Tuning a minibinder for a bacterial PIN domain protein

The target, a bacterial PIN domain-containing protein: MNGLLLDTHTFLWSLIADEKLSEKAKVLISNPEIPVYVSSVTFWEISLKSALGKLTLSPHTPEDLPAIAEHTMGFLTLPLEVEEAARFYHLPILHKDPFDRMLIWQAISRRLTLVTKDCQFSAYTQYGLSMIW

The starting minibinder, 78 residues long: ISALRGEKKAGNPPFDERLEFARRLYDSIESYLSEEKREEYRRLYSAVEEARKISREEAYDRFYELIMFIFRQIIKGV

Co-folded model of the target and the binder:
Amino acid sequence: MNGLLLDTHTFLWSLIADEKLSEKAKVLISNPEIPVYVSSVTFWEISLKSALGKLTLSPHTPEDLPAIAEHTMGFLTLPLEVEEAARFYHLPILHKDPFDRMLIWQAISRRLTLVTKDCQFSAYTQYGLSMIW
Amino acid sequence: ISALRGEKKAGNPPFDERLEFARRLYDSIESYLSEEKREEYRRLYSAVEEARKISREEAYDRFYELIMFIFRQIIKGV
């Protein structure tokens, strides 16, 4: 295991609603020996939702979040690499949300454990997804 | 959460830097807050300072409460 990857909801909950995290997720995220990553895909999803009016940051903007998360929570940002993105076609389409599928693919390809409440993602464990909640 | 209880091997800023960043973040939003919210910030900040006298673990726990209070003023719609 090379660390944790937060899904978008888990990332946001870790900042403003930690009562929505499981006790197991809290323990793992708080372990200083385990790197915790937030994907560029998550920041893209947040930026899109902000543009659609479904999420508001004020007076800050979505572009402030990576630095805020790093400097306060110690979360590391995870870029989406070109070859990683190009190989995404290997992942079966078992789930409709493309943001979720890309996070799952990054977790598989980077050997990260995805921290997610969504049990529908368990369909991907046969393809190498490690997930926890 | 207790993700802040210690410095992780990579990307973990020292406690003083985290606290300074939180202070600047609060300063950027203070003018938009009610007096009640400003009082809550001062209480939470004071709790961090007192916890530092006790232990590193207590300081990080109180810091997490402080930073989550600040985040809740900034982020809506979650």

The site combines hydrophobic residues on the target's helices, including L15, I16, I68 and M73, with a loop stretch from T56 to H60 and the acidic pair D18 and E19. The binder meets it with helix 1, helix 3 and their flanking loops. All structures and binding outcomes here come from computation, not measurement. Each step makes one or more replacements in the working design, the best binder so far, and only improvements carry forward.

1. What does G11Y do in the loop before the binder's helix 1? Result: It is predicted to stabilize the complex and joins the working design. Glycine only grazes target G74 and L76, while tyrosine rests against both and reaches target E70. The ring probably covers surface that glycine, lacking a side chain, leaves open.

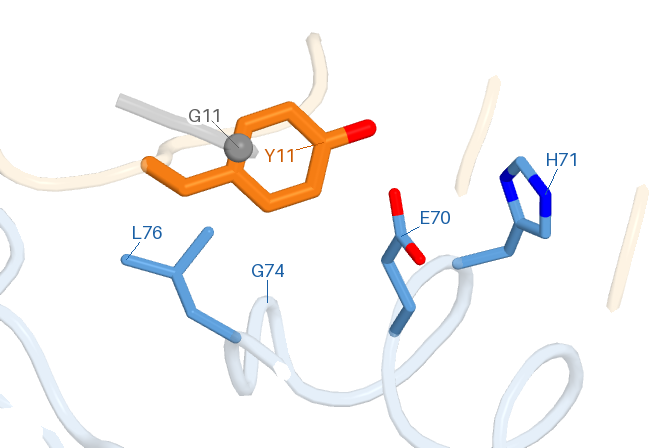
G11Y beside target E70, H71, G74 and L76, with the old side chain gray, the new one orange and target residues blue. Dashes in these pictures mark polar contacts in a single prediction; a bond that most other predictions lack is treated as absent in the text.

2. How does N12G fare next door? Result: The prediction is about the same, so N12 stays. The position gives up target P32 and only brushes target G74. Binder Y11, meanwhile, leaves target E70 and G74 for E33, I34 and a backbone hydrogen bond with P32. The gains and losses may cancel.

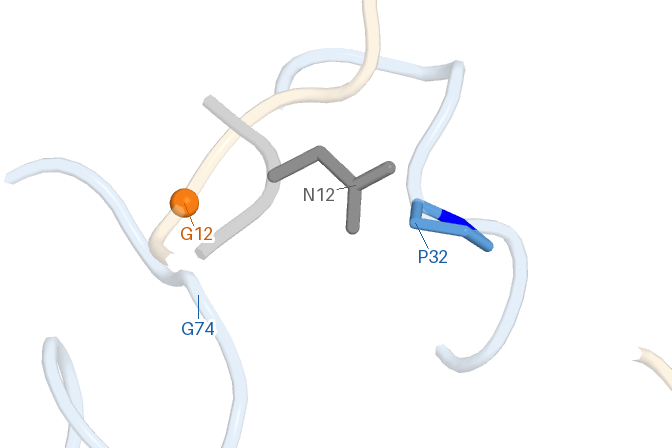
N12G with target P32 and G74.

3. What happens with I74S, at the end of helix 3? Result: It is expected to hurt badly. Isoleucine lies against target L57 and H60 while its backbone hydrogen-bonds to that of target S58. With serine, the binder has no reliable placement, perhaps because such a small, polar side chain cannot supply the same packing.

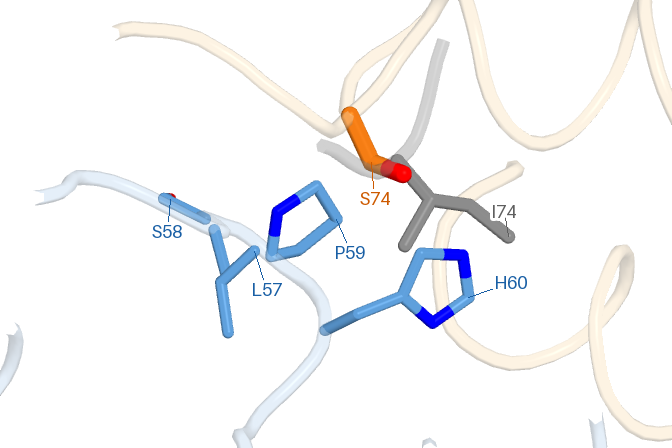
I74S with target L57, S58, P59 and H60.

4. What about combining K9I in the loop, F21H in helix 1 and F71I in helix 3? Result: The trio is predicted to destabilize the complex greatly. Binder F21 normally meets target I68, H71 and T72, and binder F71 meets target L15, I68 and M73. The variant cannot be positioned with confidence. Lost hydrophobic packing is plausible, but no single replacement can be blamed.

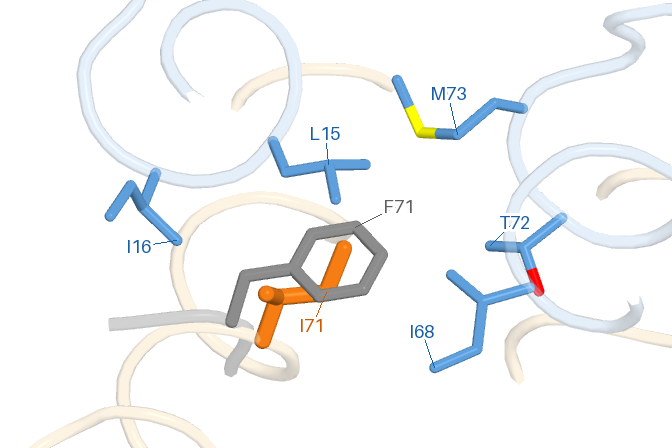
F71I with target L15, I16, I68, T72 and M73.

5. How does a branched chain compare with a ring in Y11L? Result: Leucine is expected to hurt, so tyrosine remains. Where tyrosine sits firmly on target E70, G74 and L76, leucine merely skims P32, P35, G74 and L76. Binder R18 gains a hydrogen bond to the target M73 backbone, apparently too little to make up for the broad ring.

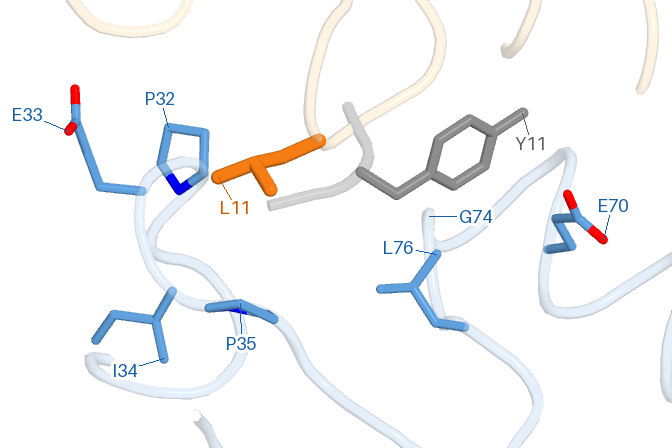
Y11L near target P32, P35, E70, G74 and L76.

6. What does an amide do in helix 3, through F71N? Result: The prediction is a less stable complex. Phenylalanine's packing with target L15, I68 and M73 gives way to a hydrogen bond with the L15 backbone, and several contacts elsewhere rearrange. Among such oily neighbours, a polar bond seems a poor trade for buried hydrocarbon.

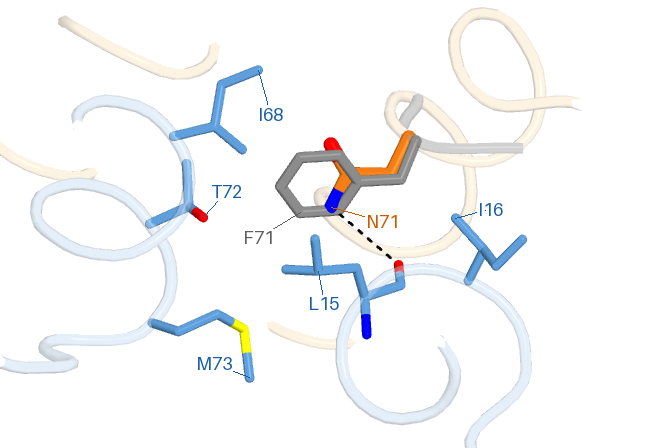
F71N among target L15, I16, I68, T72 and M73.

7. What comes of I74L, which swaps isoleucine for its isomer? Result: It is predicted to destabilize the complex. Leucine preserves the backbone bond with target S58 and the contact with H60, but loses L57. Binder M68 also parts from target A17. Because both side chains are hydrophobic and equal in size, the position of the branch probably matters.

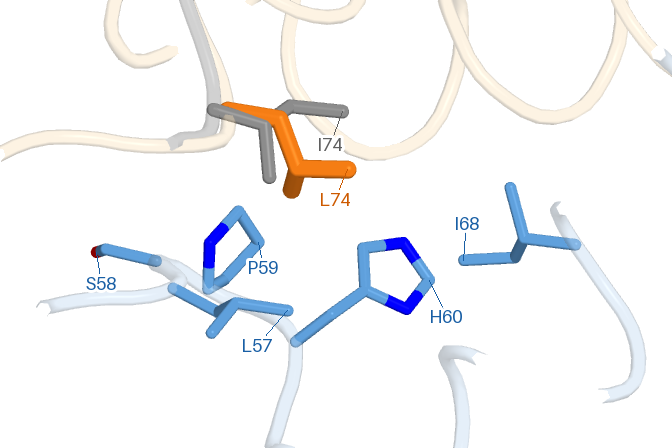
I74L with target L57, S58, P59, H60 and I68.

8. What follows from F63I, earlier in helix 3? Result: A large loss of stability is predicted. Phenylalanine leans on target T72, and the variant has no dependable binding position. That modest contact hardly explains so large an effect, though the ring might also support the binder's own fold.

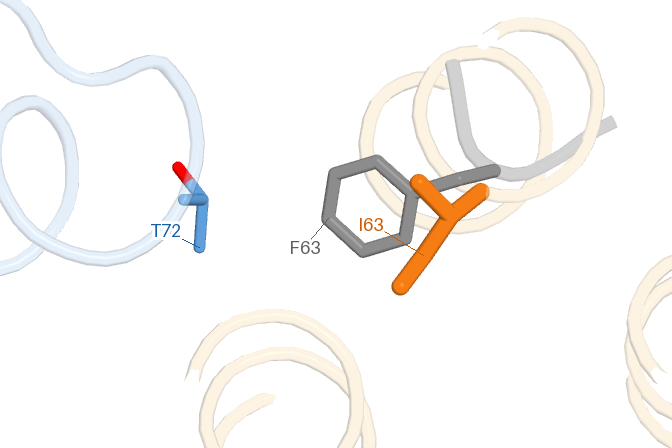
F63I near target T72, with the variant laid onto the earlier design's pose.

9. How does position 74 respond to a charge, with I74R? Result: Arginine is expected to hurt severely. No trustworthy arrangement emerges to replace isoleucine's hold on target L57, S58 and H60. A long, charged side chain is costly to remove from water, which may make it a poor match here.

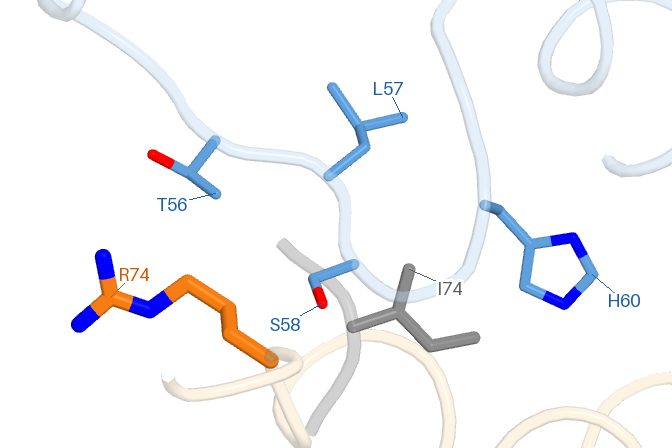
I74R overlaid on the earlier design's pose, with target T56, L57, S58 and H60.

10. What is the effect of R18T in helix 1? Result: It is predicted to destabilize the complex sharply. Arginine donates a hydrogen bond to the backbone of target T72. Threonine is probably too short to reach, although the variant's placement is too uncertain to confirm that.

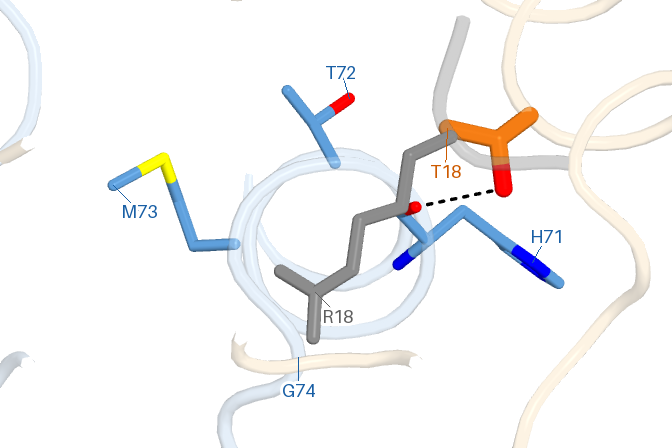
R18T with target H71, T72, M73 and G74.

11. What if I1Y at the N-terminus accompanies F63N and I74Y in helix 3? Result: Together they are expected to hurt greatly. Binder I1 has no consistent partner in the working design, whereas F63 meets target T72 and I74 engages target L57, S58 and H60. The variant finds no convincing placement. Earlier steps cast suspicion on positions 63 and 74, but the effects cannot be separated.

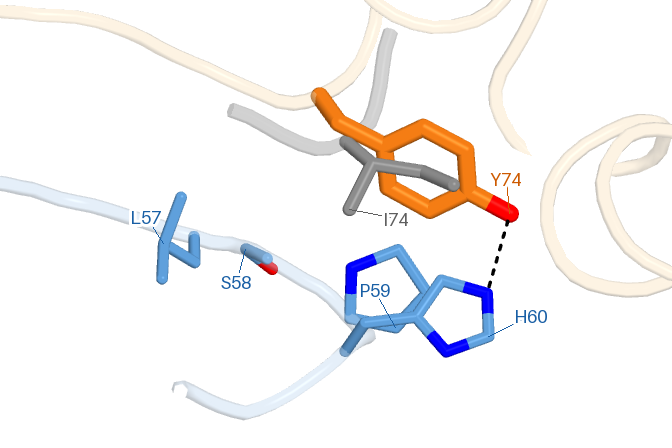
I74Y beside target L57, S58, P59 and H60.

12. Where does Y32T, in helix 1, leave the design? Result: Predicted stability is essentially unchanged, and Y32 is retained. Tyrosine rests on target P59, while threonine makes no lasting contact. The ring appears dispensable, possibly because binder I29 also covers that proline.

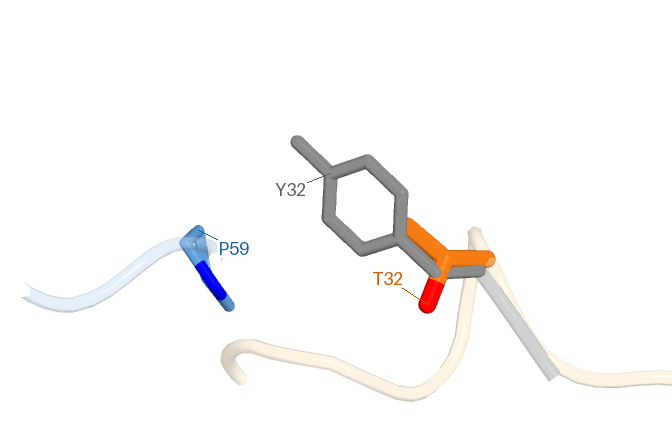
Y32T beside target P59.

13. How do the loop replacements K9G and P13I perform with F71L in helix 3? Result: They are predicted to stabilize the complex greatly, and all three enter the working design. Position 9 loses its faint touch on target P35 and L76, position 13 moves from target G74 to E70 and H71, and position 71 keeps target L15 and I68 but releases M73. The binder also shifts, so that its I1 meets target K26 and the backbones of its I1 and S2 hydrogen-bond to target D18 and S30, respectively. The newly engaged N-terminus may contribute, but the credit belongs to the set.

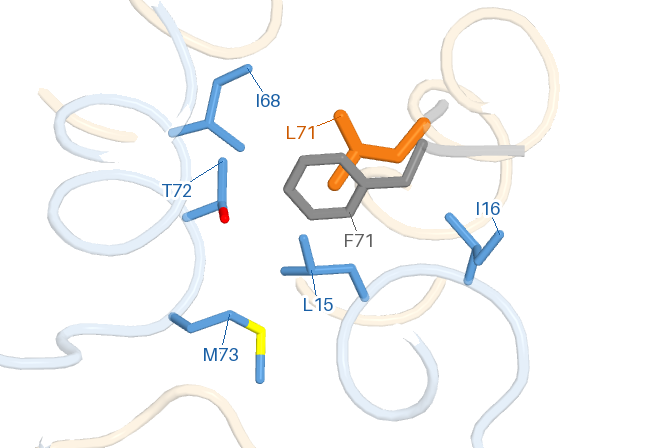
F71L with target L15, I16, I68, T72 and M73.

14. What happens when L71D puts an acid in helix 3? Result: The complex is predicted to be far less stable. Leucine nestles against target L15 and I68, and with aspartate the binder cannot be placed reliably. Burying a negative charge among nonpolar groups is the likely cost.

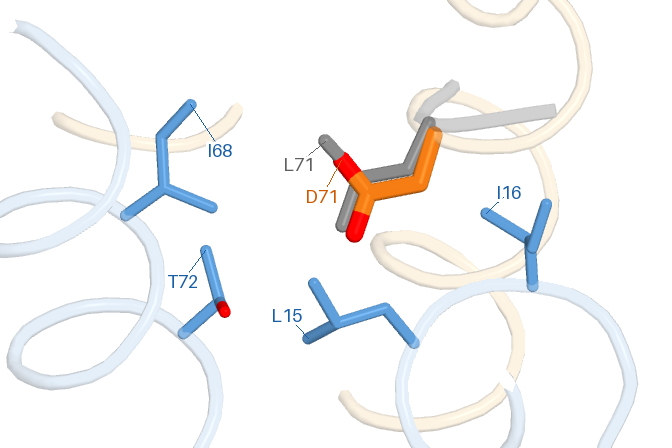
L71D superimposed on the earlier design's pose, with target L15, I16, I68 and T72.

15. What do I1W and V78F, at the binder's two ends, do alongside L71R? Result: The combination is expected to hurt a great deal. Tryptophan keeps target L21 and M73 but exchanges S14, K26 and the D18 bond for I29 and S30. Binder S2 and R5 lose contacts too. Arginine hydrogen-bonds to target T72 and the L15 backbone, while phenylalanine adds target H9, W13 and L55 to valine's L12 and I16. A buried charge or a disturbed N-terminus could outweigh these additions, though neither is tested alone here.

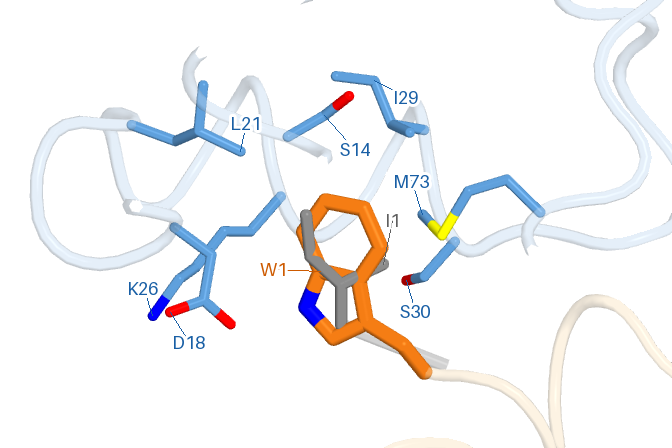
I1W with target S14, D18, L21, K26, I29, S30 and M73.

16. How does the loop take to I13N? Result: This replacement is predicted to destabilize the complex. Isoleucine lies along target E70 and H71, while asparagine scarcely reaches H71. Binder Y11 also loses target L76, and binder L25 loses target H60. Even polar residues offer carbon surface, and isoleucine may use it to steady the loop.

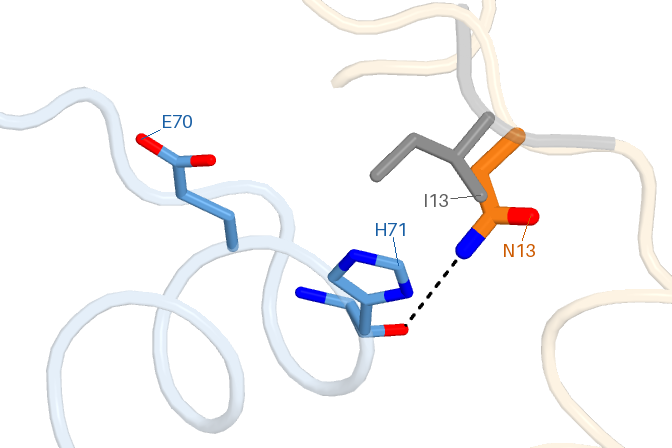
I13N with target E70 and H71.

17. And the same replacement at the end of helix 3, I74N? Result: Strong destabilization is predicted. Asparagine touches target S58, P59 and H60 and hydrogen-bonds to H60, but isoleucine's contact with target L57 and backbone bond with S58 disappear. As with leucine here, losing L57 accompanies a poorer outcome, and polarity may add to the cost.

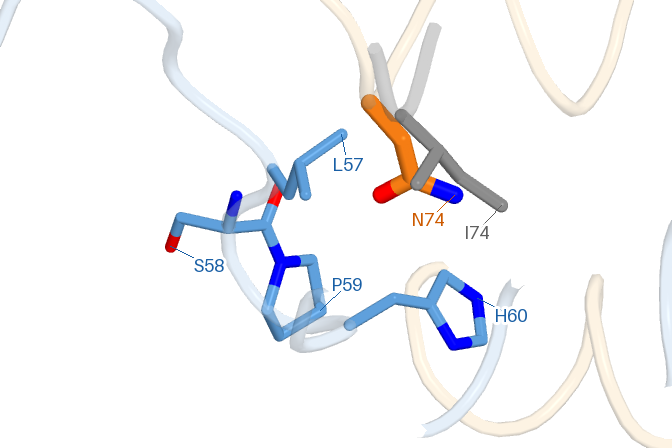
I74N against target L57, S58, P59 and H60.

18. What does M68Q change in helix 3? Result: It is expected to help, and the working design adopts it. Methionine lies against target I16 and D18. Glutamine keeps I16 and hydrogen-bonds to D18, so its carbon stem and polar tip seem suited to this boundary. Binder A3 also gains target M73, while binder I74 loses its backbone bond with target S58, suggesting that bond is not essential.

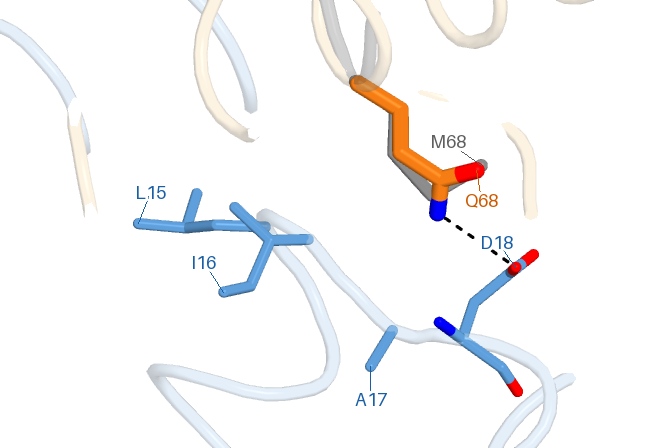
M68Q with target L15, I16, A17 and D18.

19. What does L4W do near the N-terminus? Result: It is predicted to be roughly neutral, so L4 stays. Either side chain sits on target P32. Contacts elsewhere shuffle, with binder R5 losing target V36 and bonding to the target M73 backbone, but the larger ring itself finds no new partner.

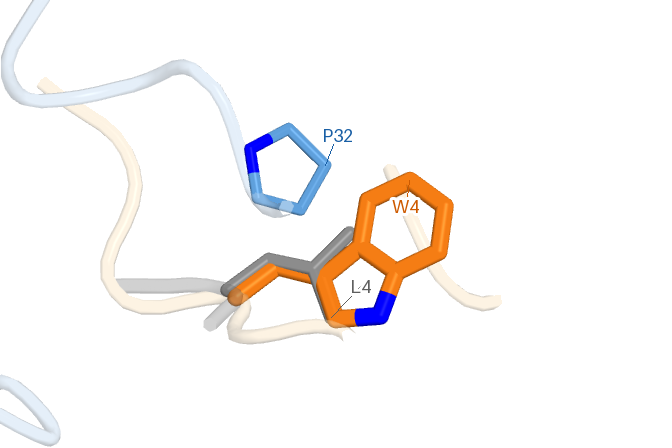
L4W beside target P32.

The best design overall comes from step 18. It carries K9G, G11Y, P13I, M68Q and F71L, has a confidently modelled interface, and is predicted to form a far more stable complex than the starting binder.

Its sequence: ISALRGEKGAYNIPFDERLEFARRLYDSIESYLSEEKREEYRRLYSAVEEARKISREEAYDRFYELIQFILRQIIKGV

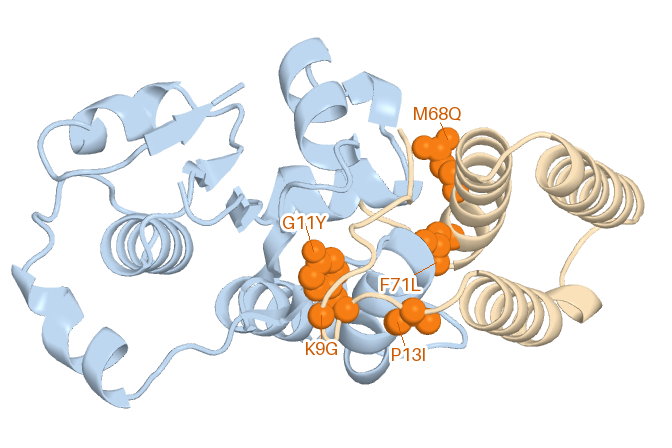
The whole final complex, with the target pale blue, the binder pale orange and side chains that differ from the start as orange spheres.

For this target, the predictions favor well-fitted hydrophobic side chains on binder helix 3. Isoleucine at 74, against target L57 and H60, beats every alternative tried, even leucine. Position 71 suits a nonpolar residue facing target L15 and I68, although leucine is never compared with phenylalanine in isolation. Binder F63 and R18 are worth keeping, even though their contacts only partly explain why.

In the binder's opening loop, the predictions favor tyrosine at 11 near target L76 and isoleucine at 13 along target E70 and H71. The best design also lays its N-terminus against the target. Glutamine is preferred at binder position 68, where it can bond to target D18 while still covering I16. Binder positions 4, 12 and 32 tolerate the replacements tried.

The choices to avoid, by these predictions, are polar or charged side chains at binder positions 71 and 74, loss of the rings at 11 and 63, and a shortened side chain at 18. A new hydrogen bond looks most useful here when it preserves the hydrophobic packing already in place.